# Fitting antibody loops to an archaeal SHSP domain

How can antibody loops grip a surface where charged side chains lie among oily ones? Burying the oily groups releases water, but a buried charge needs a partner to replace the water it loses. Our target, an SHSP domain-containing protein from a Thermoproteota archaeon, poses this problem.

Target: MSIDRIWREIWTFISFRPGGIEPLHEVEVGRDNVRITVDLPGVRKEDVKLEISEIAVRLEAVCSIAGEGICYKKEIELPVEVDPSGAKARLRGGVLEIVIPIKGRKFHSVKVE

Starting antibody Fv: VH: EVQLQQSGAELVKPGASVKLSCTASGFPYPIKNMHWVKQRPEKGLEWIGRIHTVVGYTKYDPKFQDKATITADTSSNTAYLQLSSLTSEDTAVYYCAGAKNFALAYWGQGTTLTVSS VL: DIQMTQSPASLSASVGETVTITCRASGNIYNFLAWYQQKQGKSPQLLVYNANNLADGVPSRFSGSGSGTQYSLKINSLQPEDFGSYYCQHSGTAIRTFGGGTKLEIK

Folding the sequences together gives this model.
């Protein structure tokens, strides 16, 4: 059964906007997580500003070659509410991967007294 | 020419339920984020809630949690607002609106609901 | 939940004047703020999204500004078609909230 993936959206166009370029990205909704990938060629991880709310991902990246301004800017509306405190992000090979737990889908161990 | 076409005006009695519809046309892809907004006569706009039409995930303003139910049918590109246990306070114009860039970019023409008291 | 305080509630102005309408959020909404115009008997129309971006087809005499919790809509050189009601709305959290509205009337 292929019901683990609820929804996927792929943006294949680069877009110019005031303040930066909108990068290519993909959003995938799984059972427990939202996974987002963003193409950020030429960007170092220390030059990425990533902010996550329960409903949105905001990305800005400073282009180190240009030395000034924002090279990439993207705001992504999430299809479900997520738990930002559980977010993990890594930049490898020019691709930023963000994995965020869907709100209310985590189990926690509780000590019985 | 993107359009959100809403169902026609309704005149209903207190205590009944009503189901309003909103059909999208002229879009190359299904609208994903559909919102409902209430406006009572000579009052401002009140956000009721939203649905992600593909995932089915909904969110409501707490004031409408027990009043409103939002659903969607992706095959017909239609969203619905069901209002239950109608009272005179439910007399209003109801708008559907499609989101783009975190904002309500597309608006239906509104459906007038009158609840006779 | 975030509350939106919009001011003024009503405003009288003459054609050619410049007016400013403000919205204050009870918490940070990260520039996820929109402005709508509603003419009497019509559906609302989007003017500004993400605080300072004009929607397609909106005249350049409209501009949005602000950040954090304070936001403004400015209308330069008012035209007869600009009279009506204006609303802000945040989308910075899962529950969206409209401001109370501003009715702009001809003086």

Nothing here is measured in a lab: structures and outcomes alike are computed. Numbering runs sequentially along each chain, and binder residues are marked heavy or light.

## Heavy Y57Q, light A94V/R96Q

Problem: Does this mutant bind better or worse than the starting design?

Solution: Far worse, by prediction, with no reliable pose. Originally, heavy Y57 lies against target V80 and E81, light A94 touches E81, and light R96 forms a salt bridge with target E77. Losing the ring or the charge could matter, but the replacements cannot be judged separately.

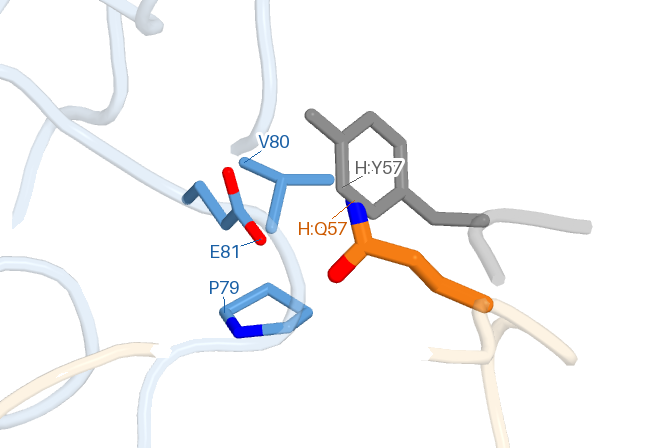
Heavy Y57Q near target P79, V80 and E81, with the old side chain gray, the new one orange and the target blue. These views use one predicted model apiece and draw its polar contacts as dashes; the discussion ignores those that don't recur across predictions.

## Light S91G

Problem: Will the target be bound less tightly?

Solution: No, about equally tightly in the model. Serine and glycine in this CDR-L3 position both merely graze target I55, so the hydroxyl seems dispensable. The starting design remains the running best.

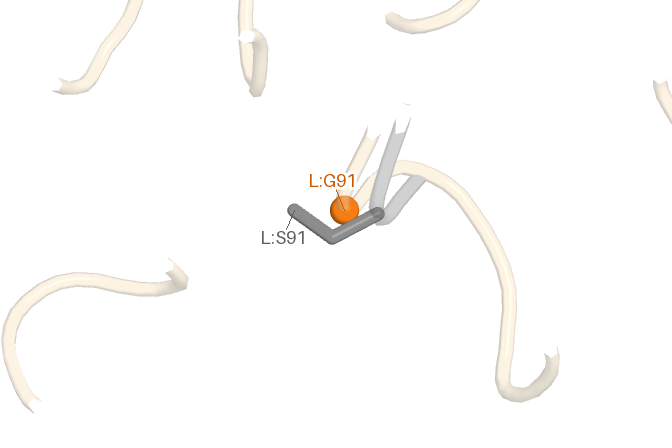
Light S91G, with no target residue close enough to draw.

## Heavy N33F

Problem: Any binding penalty?

Solution: None; the prediction is a bonus. In CDR-H1, asparagine hardly reaches target E77, whereas phenylalanine rests on E77 and P79. Aromatic rings pack well against proline, which may explain the gain. Heavy R50 also gains a salt bridge to E77, although heavy K32 leaves target W7 and heavy Y57 leaves target E81. This becomes the running best.

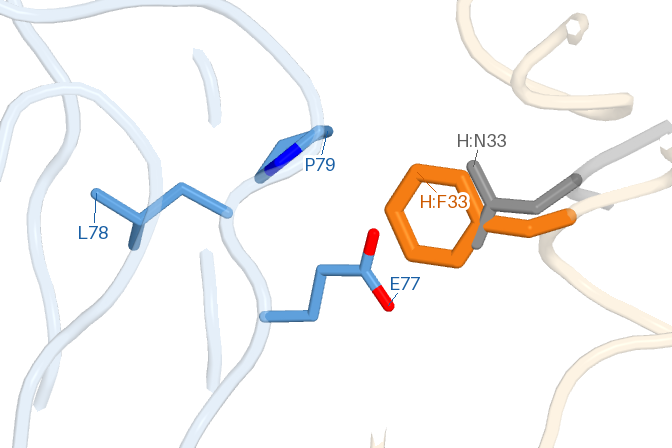
Heavy N33F beside target E77, L78 and P79.

## Heavy V54A/F102D, light R96Y

Problem: Is this binder improved?

Solution: It appears not; predicted binding worsens greatly, and no dependable pose emerges. Heavy V54 has no steady contact to lose, but heavy F102, in CDR-H3, covers target A56, E75, I76 and E77. Adding an acid there while removing light R96's positive charge plausibly creates repulsion.

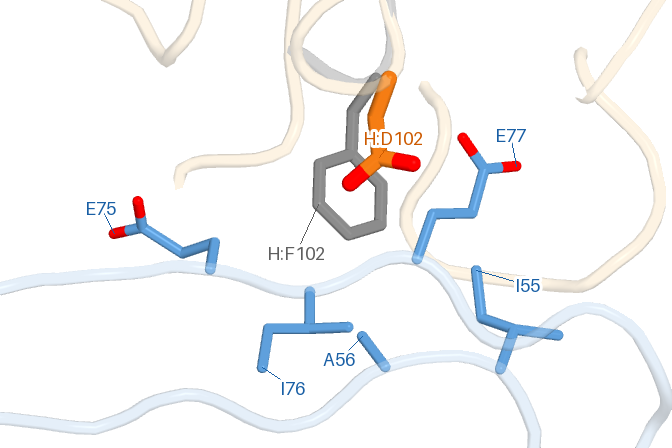
Heavy F102D laid onto the earlier pose, near target A56 and E75 to E77.

## Heavy V54G/V55I, light Y30N/N53Y

Problem: Better or worse than the running best?

Solution: Better, the model says, and all four replacements carry forward. In CDR-H2, heavy I55 meets target W7 and P79 where valine met I6 and P79, and heavy G54 brushes W7. Light Y53, replacing an idle CDR-L2 asparagine, hydrogen-bonds to target R17 and rests on P18. Light N30 keeps the backbone hydrogen bond to target R58, and heavy Y57 regains target E81, adding a hydrogen bond. Wider coverage may help, though no single replacement can claim the credit.

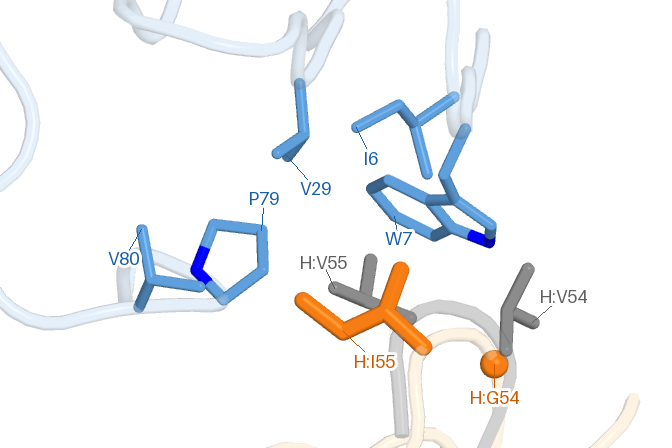
Heavy V54G/V55I near target I6, W7, V29, P79 and V80.

## Heavy F33N, light F32E/A94N

Problem: Will the grip loosen?

Solution: Yes, greatly, in a prediction that yields no trustworthy pose. The mutant gives up heavy F33's ring on target P79 and light F32's ring, in CDR-L1, on target A56, R58 and E75. Light A94, beside target E81, turns polar too. Losing two rings is a likely cause.

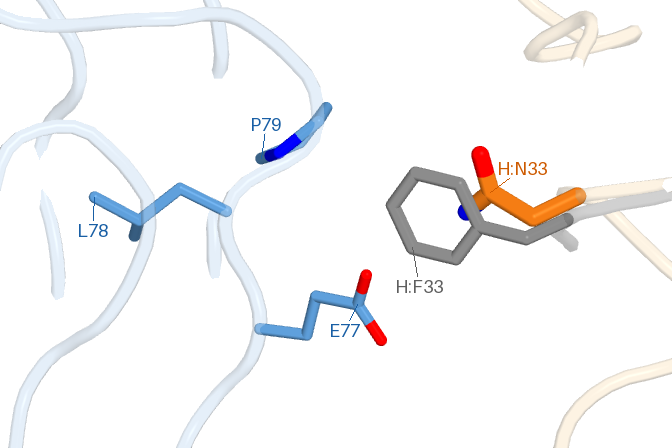
Heavy F33N laid onto the earlier pose, beside target E77, L78 and P79.

## Heavy F33I

Problem: Is there a cost to binding?

Solution: Yes, a predicted penalty. Isoleucine keeps target E77 but loses P79, and heavy K32's return to target W7 does not compensate. Since asparagine also misses P79, the ring's reach seems to matter beyond simple oiliness.

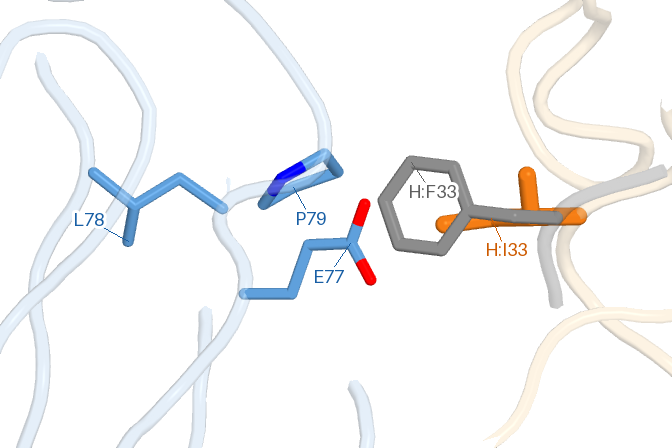
Heavy F33I beside target E77, L78 and P79.

## Heavy G54S, light F32W/Y53D/R96K

Problem: Do these replacements improve the binder?

Solution: It appears not; modelled binding worsens. Heavy S54 packs against target W7, light W32 keeps its neighbors and adds a hydrogen bond to target E75, and light K96 still pairs with target E77. But light D53 abandons target R17 and P18, heavy R50 loses E77, and heavy Y57 loses target E81. These losses apparently outweigh the gains.

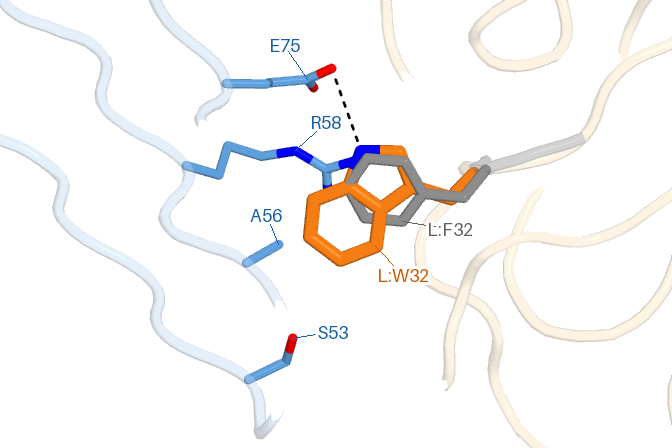
Light F32W among target S53, A56, R58 and E75.

## Heavy K32N, light S91E/G92S

Problem: Does this mutant bind better or worse than the running best?

Solution: Better, as computed, making it the new running best. Heavy N32 trades lysine's salt bridge with target E9 for a hydrogen bond. Heavy K100 takes over the bridge and, with heavy N101, settles against target W11. Both light positions still only skim target I55. The shorter asparagine may make room for CDR-H3, but it is not tested alone.

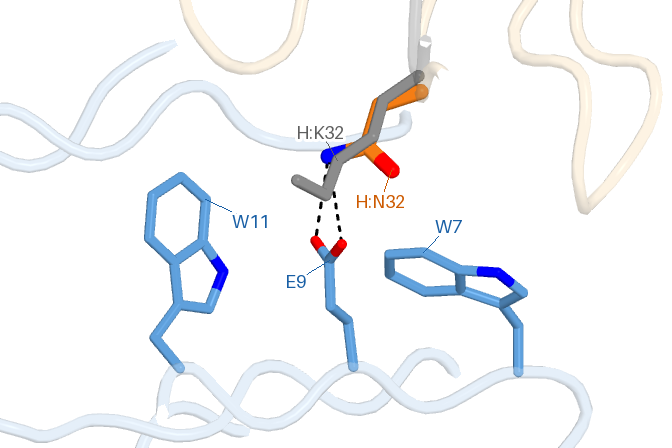
Heavy K32N near target W7, E9 and W11.

## Heavy F33L, light F32N/N50D

Problem: Will the target be held less tightly?

Solution: Yes, far less, with no credible pose predicted. The rings on target P79 and R58 both disappear. Light N50, which hydrogen-bonds to target E75, becomes an acid that could repel it.

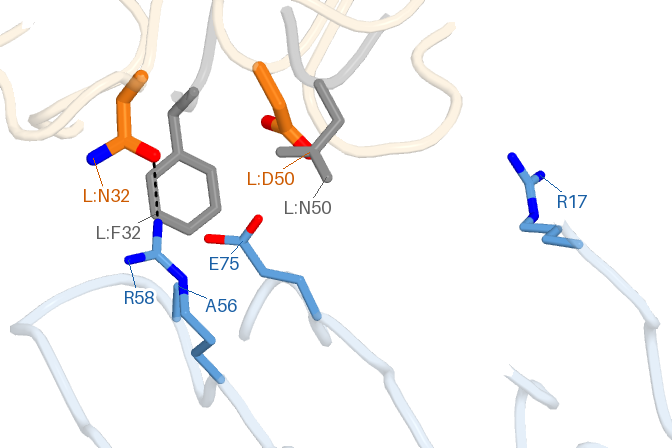
Light F32N/N50D near target R17, A56, R58 and E75.

## Heavy Y57L/K100V/F102Y, light N30Q

Problem: Any penalty here?

Solution: Yes, a large predicted one, and the pose becomes uncertain. Leucine cannot supply heavy Y57's hydrogen bond to target E81, nor valine heavy K100's bridge to target E9. Heavy F102 gains a hydroxyl near target E75, and light N30, bonded through its backbone to target R58, lengthens. The blame cannot be divided.

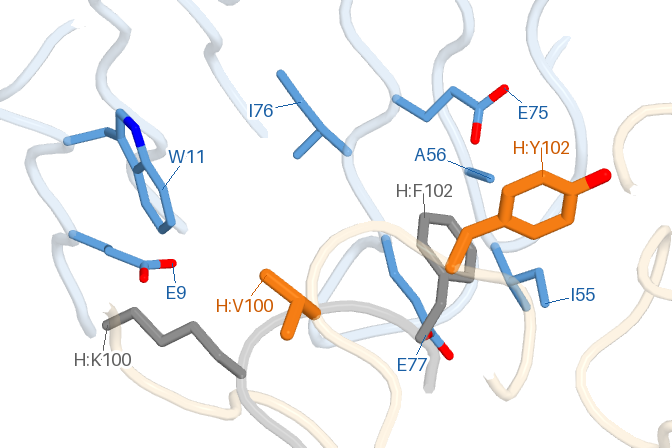
Heavy K100V/F102Y near target E9, W11, A56 and E75 to E77.

## Heavy H52K/I55P/Y57G, light E91Y

Problem: Is this mutant an improvement?

Solution: It appears not; computed binding falls steeply, with no convincing pose. Heavy H52, I55 and Y57 together cover target W7, V29 and P79 to E81. Lysine, proline and glycine probably strip that cover and could reshape CDR-H2, while light Y91 adds bulk near target I55.

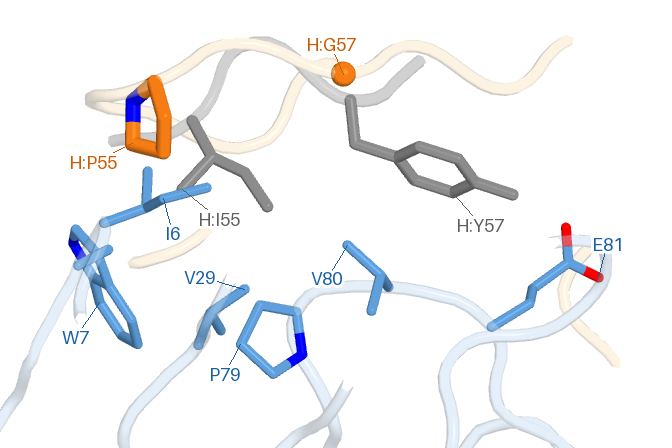
Heavy I55P/Y57G laid onto the earlier pose, near target W7, V29 and P79 to E81.

## Light S92Y

Problem: Better or worse binding?

Solution: Far worse in the model, which finds no reliable pose. Serine only grazes target I55, so lost contacts cannot explain this. Glycine also fits here, suggesting that tyrosine is too large.

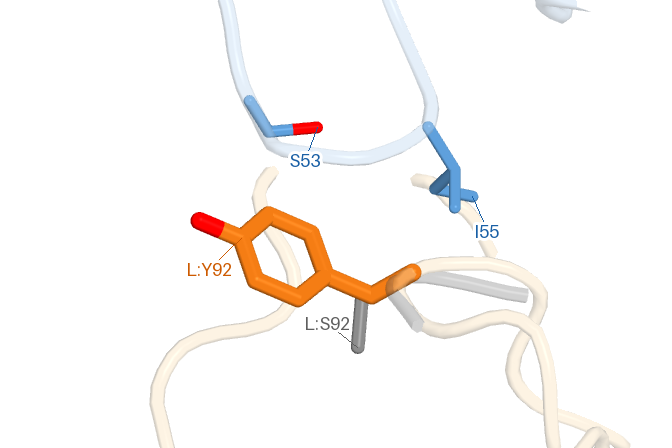
Light S92Y laid onto the earlier pose, near target S53 and I55.

## Heavy R50Y

Problem: Will binding weaken?

Solution: No, it is predicted to stay about equal. Tyrosine gives up the salt bridge to target E77 and makes no steady contact. Heavy N101 loses target W11, while light N50 gains a hydrogen bond to target R58. Perhaps light R96 is partner enough for E77. The running best keeps arginine.

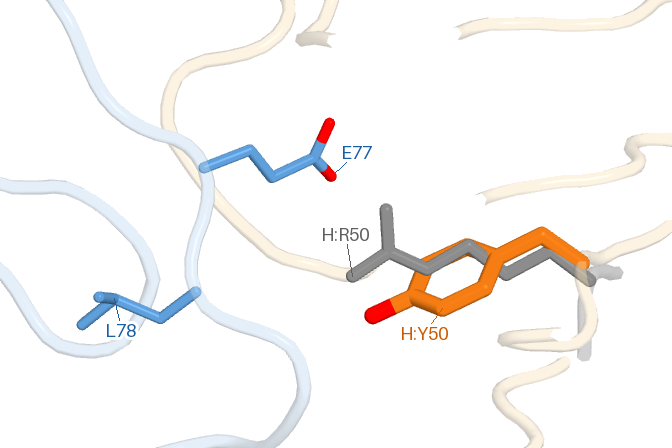
Heavy R50Y beside target E77 and L78.

## Heavy F102D

Problem: Any price for this replacement alone?

Solution: Yes, a severe predicted penalty, leaving no dependable pose. Phenylalanine covers target A56 and E75 to E77, and its backbone hydrogen-bonds to E77. Aspartate likely both sacrifices the packing and repels the two glutamates.

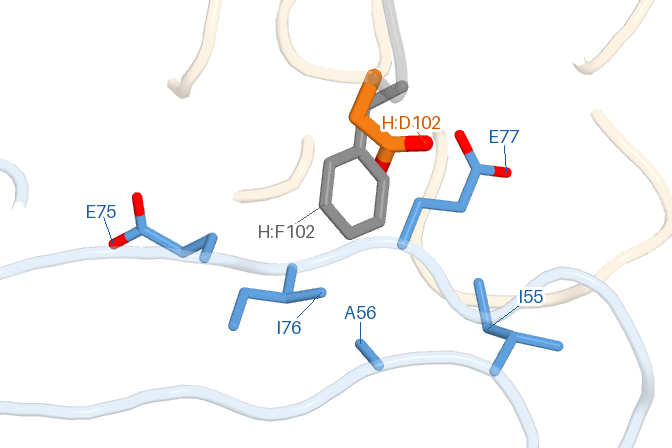
Heavy F102D laid onto the earlier pose, near target I55, A56 and E75 to E77.

## Heavy N32Q, light E91I/S92A/A94M

Problem: Does the binder benefit?

Solution: It appears not; predicted binding worsens greatly. Heavy Q32 keeps target E9 and adds W7. Light M94 extends from target E81 to I55 and V80, while light I91 and A92 still just brush I55. Yet heavy K100 loses E9, and both it and heavy N101 lose target W11. As with lysine, a longer residue at heavy 32 may crowd out CDR-H3, though this is not isolated.

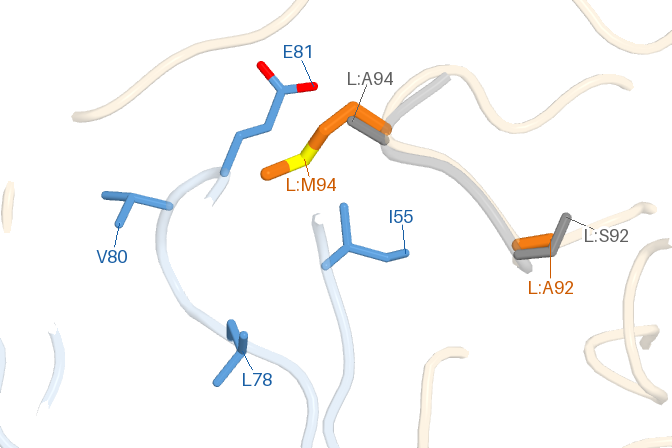
Light S92A/A94M near target I55, L78, V80 and E81.

## What the target wants

The overall best carries heavy K32N/N33F/V54G/V55I and light Y30N/N53Y/S91E/G92S. It is predicted to bind far better than the start, with a confidently modelled interface.

Final design: VH: EVQLQQSGAELVKPGASVKLSCTASGFPYPINFMHWVKQRPEKGLEWIGRIHTGIGYTKYDPKFQDKATITADTSSNTAYLQLSSLTSEDTAVYYCAGAKNFALAYWGQGTTLTVSS VL: DIQMTQSPASLSASVGETVTITCRASGNINNFLAWYQQKQGKSPQLLVYNANYLADGVPSRFSGSGSGTQYSLKINSLQPEDFGSYYCQHESTAIRTFGGGTKLEIK

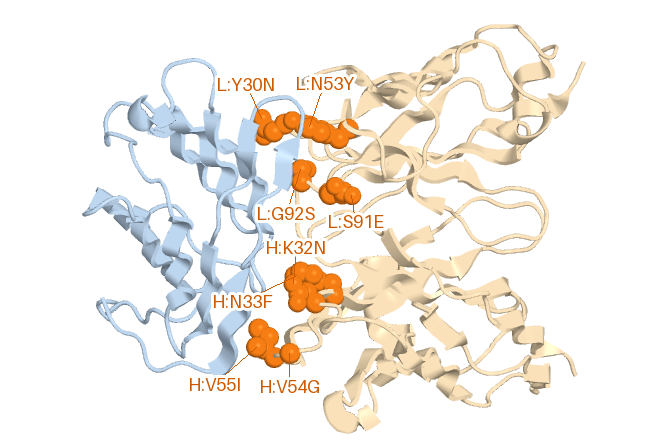
The final complex, with the target pale blue, the binder pale orange and the changed side chains as orange spheres.

The predictions favor phenylalanine at heavy 33, reaching target P79, and at heavy 102, covering target A56 and E75 to E77. Single replacements support both.

Evidence from combined replacements favors rings at light 32, against target R58, and light 53, against target R17 and P18. It also favors heavy H52, I55 and Y57 over target W7 and P79 to E81. A short polar residue at heavy 32 appears to let heavy K100 reach target E9 and W11. Light R96 and heavy K59 supply positive partners for target E77 and E81, whereas heavy R50's bridge seems optional.

The predictions argue against an acid at heavy 102, a bulky ring at light 92, and losing the aromatic cover. They also warn against adding local contacts at the expense of established ones elsewhere.